Mutating an antibody Fv against a Clostridium putative phage-related transcriptional factor

The target is a putative phage-related transcriptional factor from Clostridium: MIKIYISDLLGKYKKNQAWLAQETGIRPASISNFYYEKVKRIELDQLEAIYKAFKQLDKNIKFTDIINIVDNEEKAKD

Starting Fv (numbered sequentially along each chain, with H: for heavy, L: for light and no prefix for target residues): VH: QVQLVQSGAEVKKPGASVKVSCKASGYLSIDDMINWMRQAPGQGLEWMGWIEVLFSVTKYADKFQGRVTFTLDTSISTAYMELSRLRSDDTAVYYCARDSTYNLYLQYWGQGTLVTVSS VL: DVVMTQSPLSLPVTLGQPASISCRSSQSLLKSFHKNNLHWYLQKPGQSPQLLIYKVSNRASGVPDRFSGSGSGTDFTLKISRVEAEDVGVYYCMQSVGSVSTFGQGTKLEIK

In silico complex, binder last:
């Protein structure tokens, strides 16, 4: 399955949705939908903007830290 | 096997700009970053920032924000550092270095470029 | 920014004797997003810096096993079990927490 890690990342870096909306220029409602994983699509430029925002906080950020394919078995272990 | 070769020494006057190149002997991977450091005569290493290959995202140390620009030309595997409004205390050896992974350690270093700023 | 403080800044050592260099960070490097991002570099006279130890305790390729690194949190140590003439130079610790990296001031190792 595909998992969006925006909630996890905001928690990890002690940032909130308002910060992400400001840094990316993405509408707060869209950020909230990403946060609660209530989306069926994300625009490519939104993904790039989100990546750039977290990259400014942590140079070790990979694109797959934001969105990735996960095994259902691995998710159950967490 | 990966080498970073920097451009030659430069002599500049206060107020000028300098652009140092850093050419990788191999291909720059999308997971790579080029870091820039400098070392004033008799002093320690000072980190200036980085540029990442994937989207050319840059981070500059606060001290250099507004005076330094990092760019990439991936077609020739070359990174550039441009420092503007030079002062005499910008006299230093400038180094580029490449992260080998996102673990943030600098595996490969250029040979250094001496930039002398004098009136 | 995280400040890295090295001790001593000057380290005269007799050949064959052990040496120890301390590196202390102003903030813990055990934060969840930056675990163990503490590295050591050696700059030999007239040369560019070279990686010596990465992630606290891992020796870079070609580094002799007389070099070892240890530490956690705010306190890190580089040890040389028996100093050789080729070990002369300036040793730097570096942290890469978050998006900013910082070096220690350097420790100049010299043979007495």

Every structure and outcome here is a computational prediction, not a laboratory measurement.

Trial 1. H:leucine 54 to phenylalanine and H:valine 57 to glutamine together underperform in silico against the parent, the best design so far, and are dropped. H:Leu54 rests against target Tyr51, and H:Val57 against Lys52 and Lys55. The variant cannot be placed reliably, so its contacts are unknown and neither mutation can be singled out.

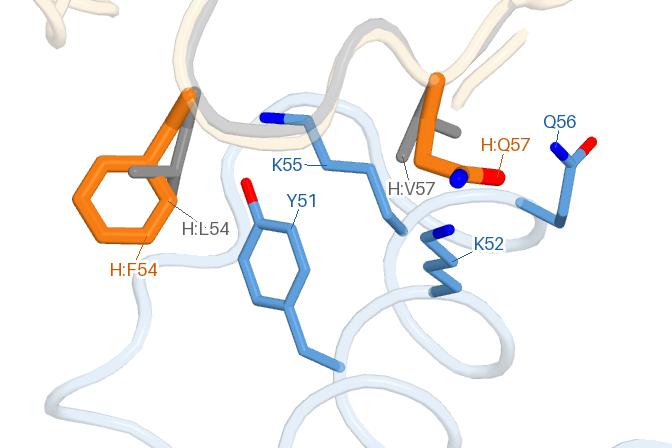
H:valine 57 to glutamine and H:leucine 54 to phenylalanine on the parent's pose, with old side chains gray, new ones orange and target Tyr51, Lys52, Lys55 and Gln56 blue. Dashes in these pictures mark polar contacts in a single prediction; some don't hold up in repeat predictions, and the text doesn't count them.

Trial 2. L:serine 99 to lysine is expected to reduce affinity and is not kept. The CDR-L3 serine lies against target Leu57 and hydrogen bonds to the backbones of Gln56 and Leu57. No dependable pose emerges with lysine; a long, charged side chain may fit poorly so near the target's main chain.

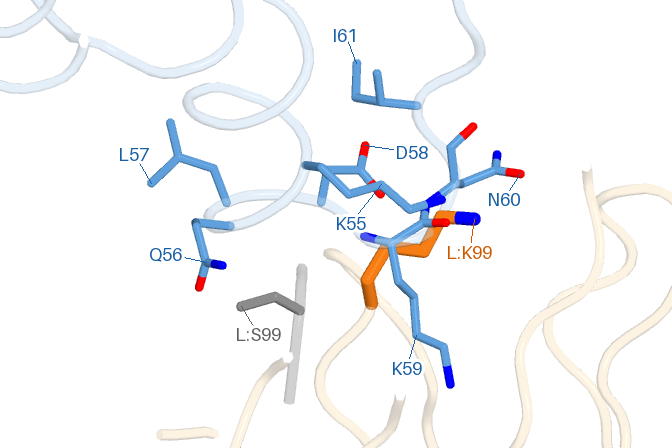
L:serine 99 to lysine on the parent's pose, beside target Gln56, Leu57 and Asp58.

Trial 3. L:serine 99 to valine is predicted to be tolerated, without gain, so the parent stays. Valine touches target Leu57, Asp58 and Lys59 but loses the serine's hydrogen bonds, and the backbone bonds from H:Thr58 and L:Gly98 go too. New bonds from H:Thr101 to Asn60 and L:Ser101 to Lys59 may compensate.

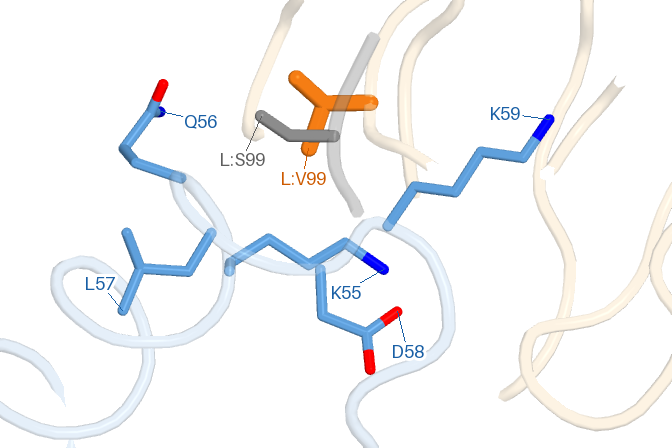
L:serine 99 to valine, with target Leu57, Asp58 and Lys59.

Trial 4. With H:valine 57 to aspartate, predicted affinity decreases, and valine is retained. An acid might seem suited to the neighbouring target Lys52 and Lys55, yet the variant has no trustworthy pose. Lysine carries its charge on a long hydrocarbon stem, and the valine probably uses that nonpolar surface.

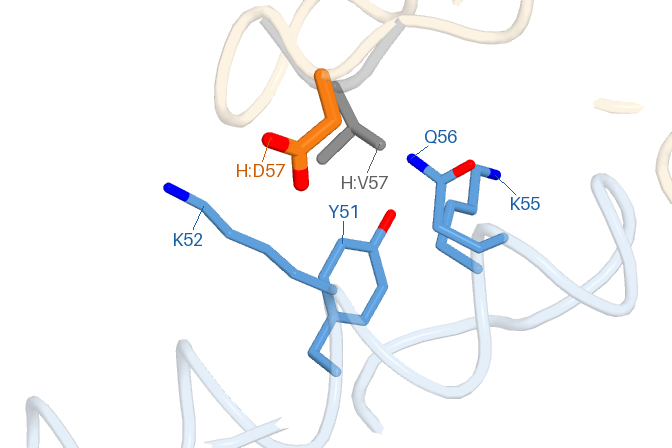
H:valine 57 to aspartate on the parent's pose, near target Lys52 and Lys55.

Trial 5. L:serine 101 to aspartate is expected to enhance affinity and enters the parent. The CDR-L3 serine only grazes target Lys59, whereas aspartate forms a salt bridge with it. Lys59 already pairs with H:Asp99, so the likely benefit is that acids from both chains now hold its charge.

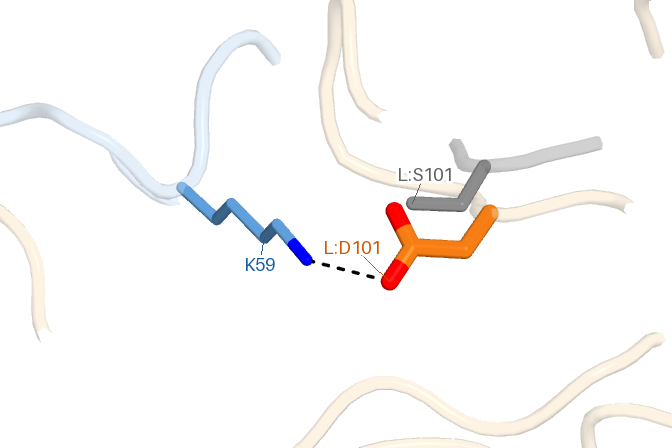
L:serine 101 to aspartate, with target Lys59.

Trial 6. H:threonine 101 to serine with L:serine 99 to alanine leaves predicted affinity about level, and neither is adopted. The heavy-chain residue shifts its contact from target Asn60 to Lys62. Alanine stays against Leu57 but loses the hydrogen bond to the Gln56 backbone, suggesting that this bond is dispensable.

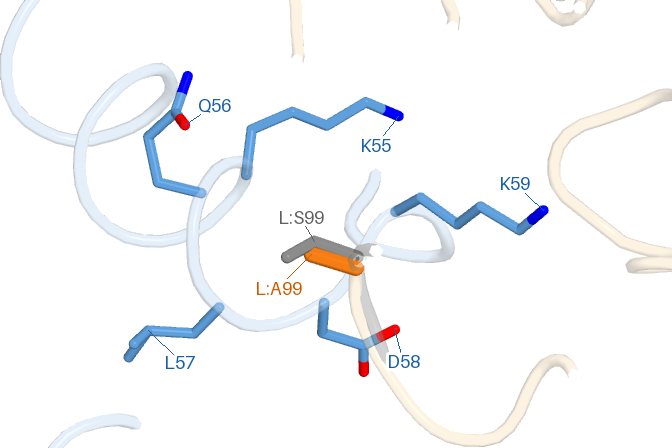
L:serine 99 to alanine, with target Gln56 and Leu57.

Trial 7. L:phenylalanine 33 to lysine with L:histidine 34 to tyrosine comes out behind in the prediction and is discarded. In the parent's CDR-L1, phenylalanine lies against target Tyr13, while histidine hydrogen bonds to Asp58 and touches Asn60. Lysine finds no lasting partner and tyrosine merely brushes Lys12. Either loss could explain the result.

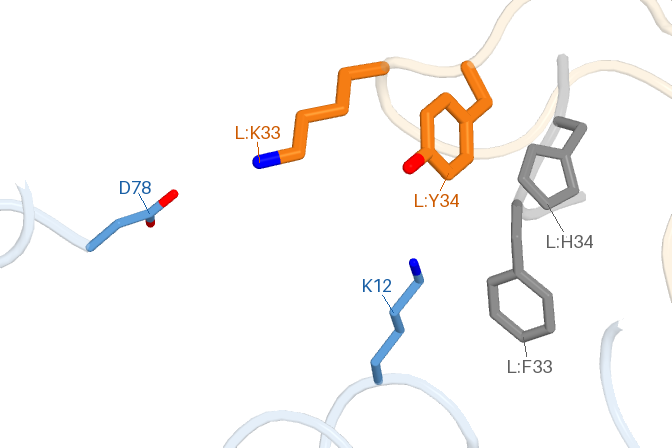
L:histidine 34 to tyrosine and L:phenylalanine 33 to lysine, with the parent overlaid on the new pose, near target Lys12 and Asp78.

Trial 8. H:leucine 54 to isoleucine with H:aspartate 99 to glycine is predicted to be damaging, so the parent stands. Isoleucine scarcely reaches target Tyr51, where leucine sits snugly, and glycine removes a salt bridge to Lys59. A new bridge from H:Glu52 to Lys55 apparently fails to cover the combined cost.

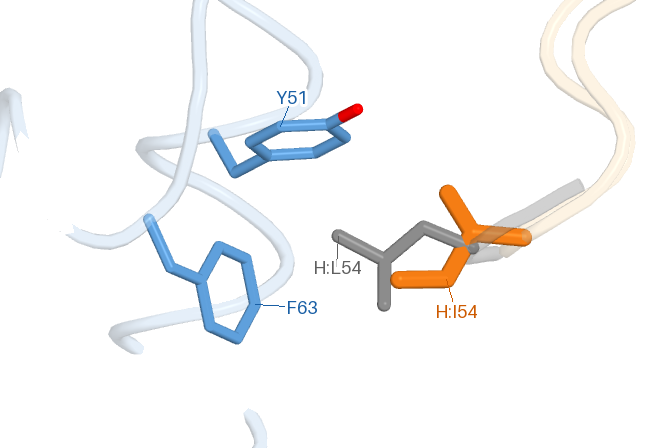
H:leucine 54 to isoleucine, with target Tyr51 and Phe63.

Trial 9. With H:valine 57 to aspartate and H:threonine 101 to tyrosine, predicted affinity decreases sharply, and both are dropped. The parent's valine contacts target Tyr51, Lys52 and Lys55, and its threonine Asn60; the variant's placement is uncertain. The aspartate is unfavorable alone in trial 4, and the bulky tyrosine may add to the penalty.

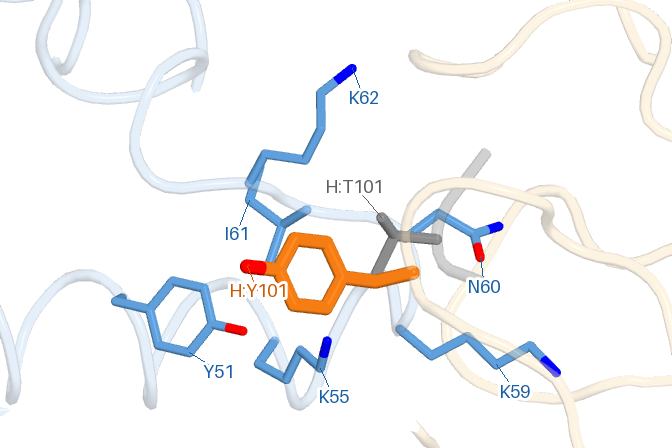
H:threonine 101 to tyrosine, with target Lys59, Asn60 and Lys62.

Trial 10. H:tyrosine 102 to glutamine with H:leucine 104 to arginine underperforms in silico and is set aside. Arginine keeps leucine's contacts with target Lys59 and Asn60, adding a salt bridge to Asp58 and a hydrogen bond to Asn60. However, glutamine largely loses tyrosine's contact with Lys62, and L:Ser99 stops packing against Leu57. The added polar bonds, which must compete with water, may not repay the lost packing.

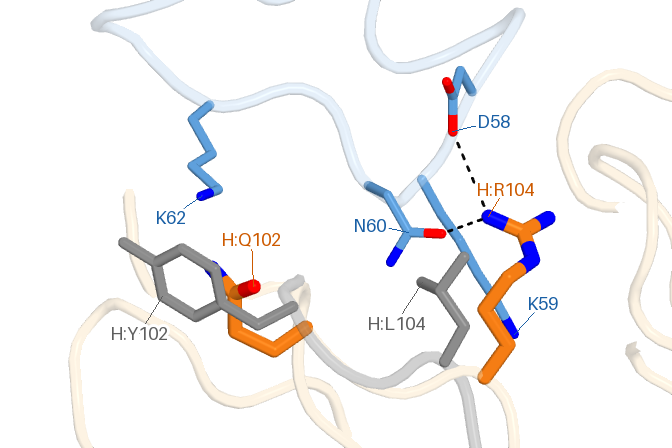
H:leucine 104 to arginine and H:tyrosine 102 to glutamine, with target Asp58, Lys59, Asn60 and Lys62.

Trial 11. H:leucine 54 to aspartate with H:threonine 58 to tryptophan is expected to reduce affinity and is not kept. Aspartate gives up leucine's contact with target Tyr51. Tryptophan, like threonine, bonds to Gln56 through its backbone, and its ring adds no contact. Elsewhere, packing gives way to polar bonds. Lost nonpolar contact is a plausible cause, though neither mutation is isolated.

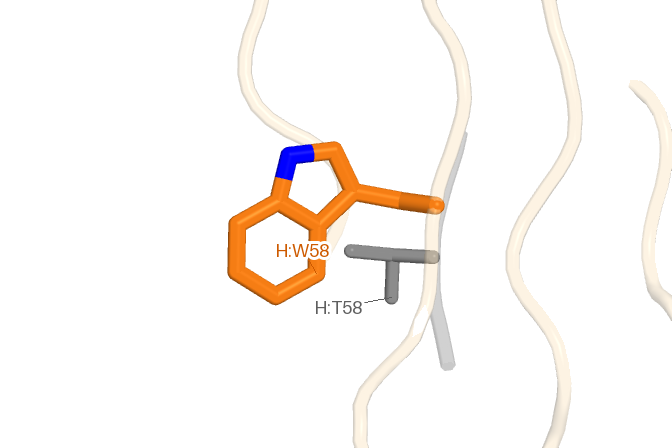
H:threonine 58 to tryptophan, with no target residue near enough to draw.

Trial 12. H:leucine 104 to proline with L:serine 99 to alanine comes out ahead in the prediction and becomes the parent. Proline keeps the contact with target Asn60 but leaves Lys59. Alanine still touches Leu57 and trades the bond to Gln56 for a main-chain bond with Leu57. Elsewhere, H:Glu52 forms a salt bridge with Lys55, H:Phe55 reaches Lys52, and the L:Ser96 backbone bonds to Asn60. The two smaller residues may together let the loops settle better.

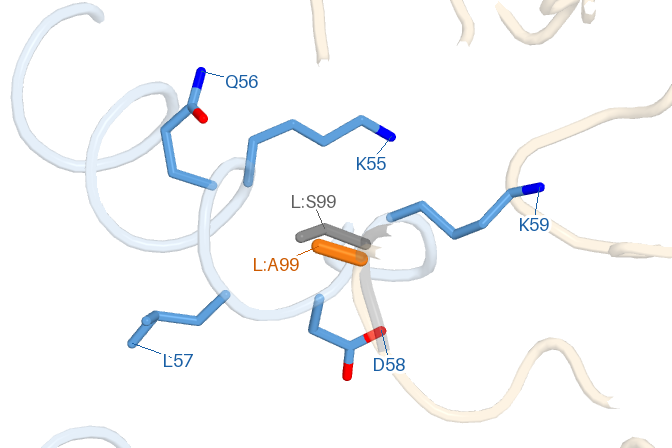
L:serine 99 to alanine, beside target Gln56, Leu57 and Lys59.

Trial 13. H:phenylalanine 55 to lysine with H:serine 100 to leucine is predicted to be severely damaging and is discarded. The phenylalanine covers target Glu48, Tyr51, Lys52 and Phe63, while the serine just skims Asn60. With no reliable pose, the cause is conjecture: a charge may not suit this partly aromatic patch, or leucine may crowd CDR-H3.

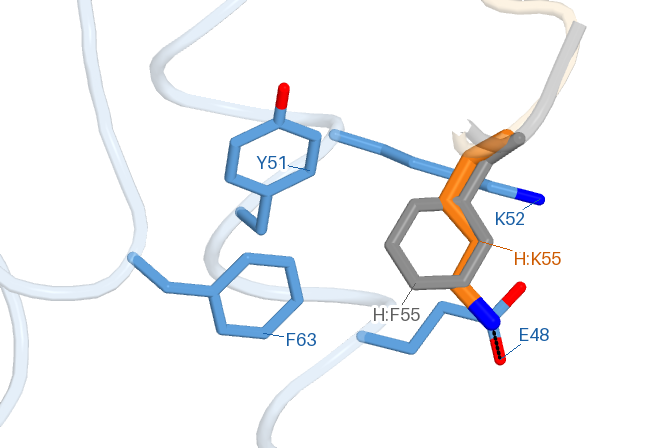
H:phenylalanine 55 to lysine, with target Glu48, Tyr51, Lys52 and Phe63.

Trial 14. With H:aspartate 31 to tyrosine and H:methionine 33 to arginine, predicted affinity increases, and both enter the parent. Where aspartate has no stable contact, tyrosine lies against target Lys62 and hydrogen bonds to the Phe63 backbone. Arginine preserves methionine's packing against Lys59 and adds hydrogen bonds to the Lys59 backbone and Asn60. This broader CDR-H1 contact seems to outweigh placing a positive charge near Lys55 and Lys59.

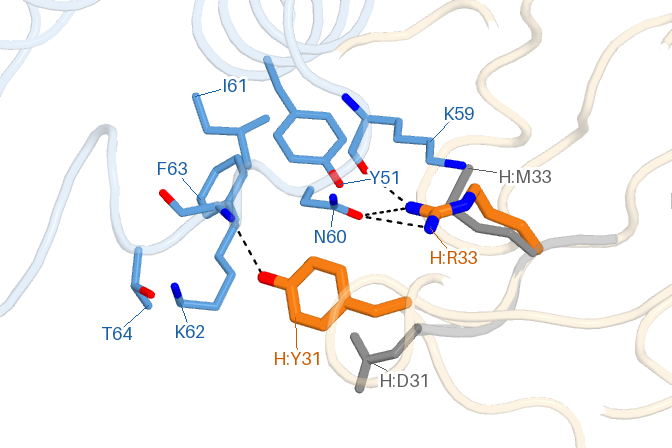
H:methionine 33 to arginine and H:aspartate 31 to tyrosine, with target Lys59, Asn60, Lys62 and Phe63.

Trial 15. H:phenylalanine 55 to asparagine with H:serine 100 to leucine comes out far behind in the prediction and is dropped. The parent's ring meets target Glu48, Tyr51 and Phe63, and its serine hardly reaches Asn60; the variant cannot be positioned with confidence. As in trial 13, loss of the ring coincides with the added leucine, so their effects cannot be separated.

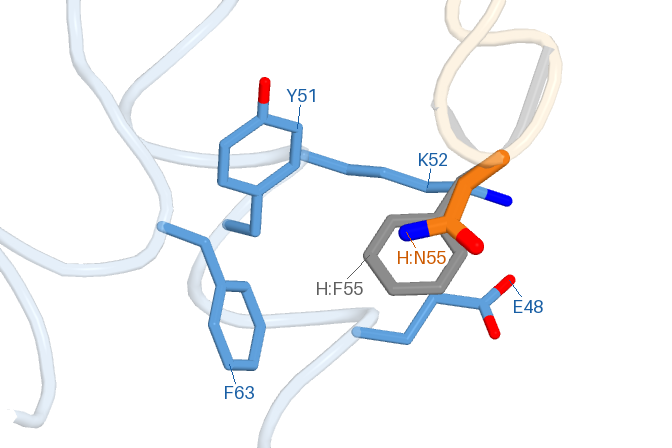
H:phenylalanine 55 to asparagine on the parent's pose, near target Glu48, Tyr51 and Phe63.

Trial 16. H:arginine 33 to glutamate with H:tryptophan 50 to glutamate is expected to reduce affinity greatly, and the parent stays. H:Glu33 forms a salt bridge with target Lys55, and H:Glu50 with Lys59. Gone, however, are the arginine's hydrogen bonds, the tryptophan ring across both lysines, and the H:Tyr31 contacts with Lys62 and Phe63. Matching charges appears a poor substitute for that fit.

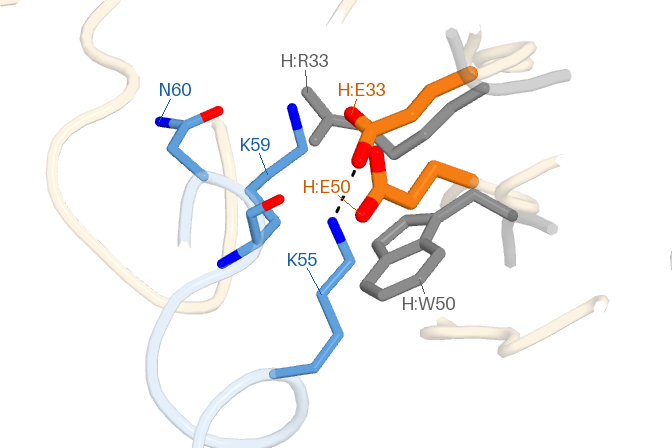
H:arginine 33 to glutamate and H:tryptophan 50 to glutamate, with target Lys55, Lys59 and Asn60.

Trial 17. H:threonine 101 to serine with L:glycine 98 to leucine performs about like the parent in silico and is not adopted. Serine preserves threonine's hydrogen bonds to target Lys55 and the Lys59 backbone, and touches Lys62 as well as Asn60. Leucine keeps glycine's main-chain bond to Lys59 and adds contact with Asp58, while L:Ala99 leaves Gln56. The preserved bonds may explain the level result.

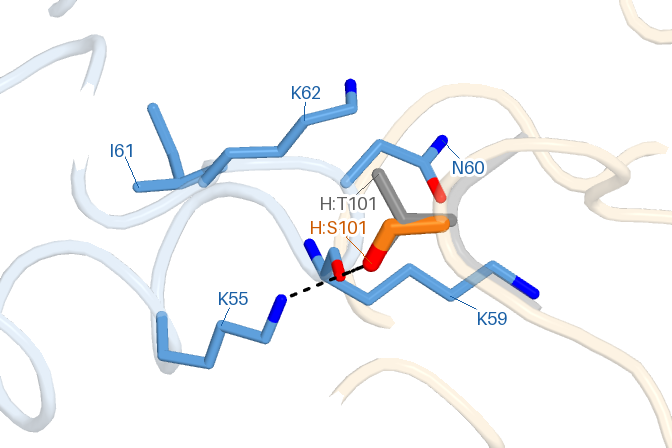
H:threonine 101 to serine, with target Lys55, Lys59, Asn60 and Lys62.

Trial 18. L:histidine 34 to arginine with L:asparagine 37 to histidine underperforms in silico by a wide margin and is discarded. L:His34 hydrogen bonds to target Asp58 and lies against Asp58 and Asn60, while L:Asn37 only grazes Asn60. Arginine could in principle pair with Asp58, but no credible pose results. The larger side chains may not fit here.

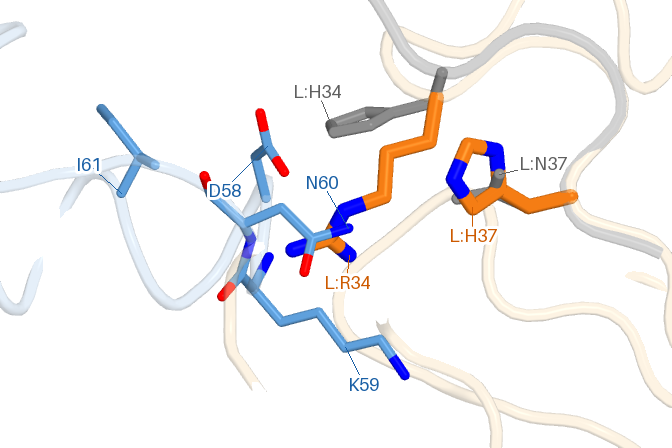
L:histidine 34 to arginine and L:asparagine 37 to histidine on the parent's pose, near target Asp58 and Asn60.

The best design overall is the one from trial 14: VH: QVQLVQSGAEVKKPGASVKVSCKASGYLSIYDRINWMRQAPGQGLEWMGWIEVLFSVTKYADKFQGRVTFTLDTSISTAYMELSRLRSDDTAVYYCARDSTYNPYLQYWGQGTLVTVSS VL: DVVMTQSPLSLPVTLGQPASISCRSSQSLLKSFHKNNLHWYLQKPGQSPQLLIYKVSNRASGVPDRFSGSGSGTDFTLKISRVEAEDVGVYYCMQSVGAVDTFGQGTKLEIK

It carries H:Tyr31, H:Arg33, H:Pro104, L:Ala99 and L:Asp101. It comes out far ahead of the start in the prediction, and its interface is modelled with moderate confidence.

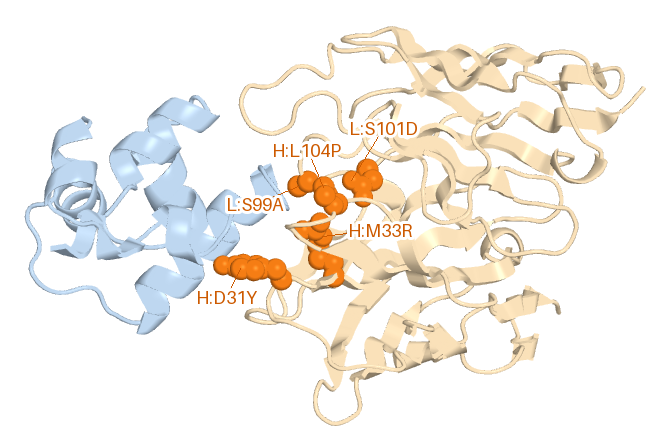
The final complex, with the target pale blue, the binder pale orange and side chains that differ from the start as orange spheres.

The predictions favor a binder that surrounds the target loop from Asp58 to Lys62. Acids at L:101 and H:99 pair with Lys59, and L:Asp101 is the only gain traced to a single mutation. Around them, the favored design places aromatic rings against lysines: H:Trp50 on Lys55 and Lys59, and H:Tyr31 and H:Tyr102 on Lys62. H:Arg33, L:His34 and a small hydroxyl side chain at H:101 supply hydrogen bonds, and compact residues at H:104 and L:99 are favored as a pair.

On the target helix around Tyr51, the predictions favor nonpolar CDR-H2 side chains: leucine at H:54, phenylalanine at H:55 and valine at H:57, although only the valine is tested alone. L:Phe33 offers similar packing against target Lys12 and Tyr13.

The predictions disfavor aspartate at H:57, lysine at L:99, the paired replacements in CDR-L1, and loss of H:Phe55 combined with leucine at H:100. Although this target surface is rich in lysine, they also disfavor giving up existing packing to obtain a salt bridge.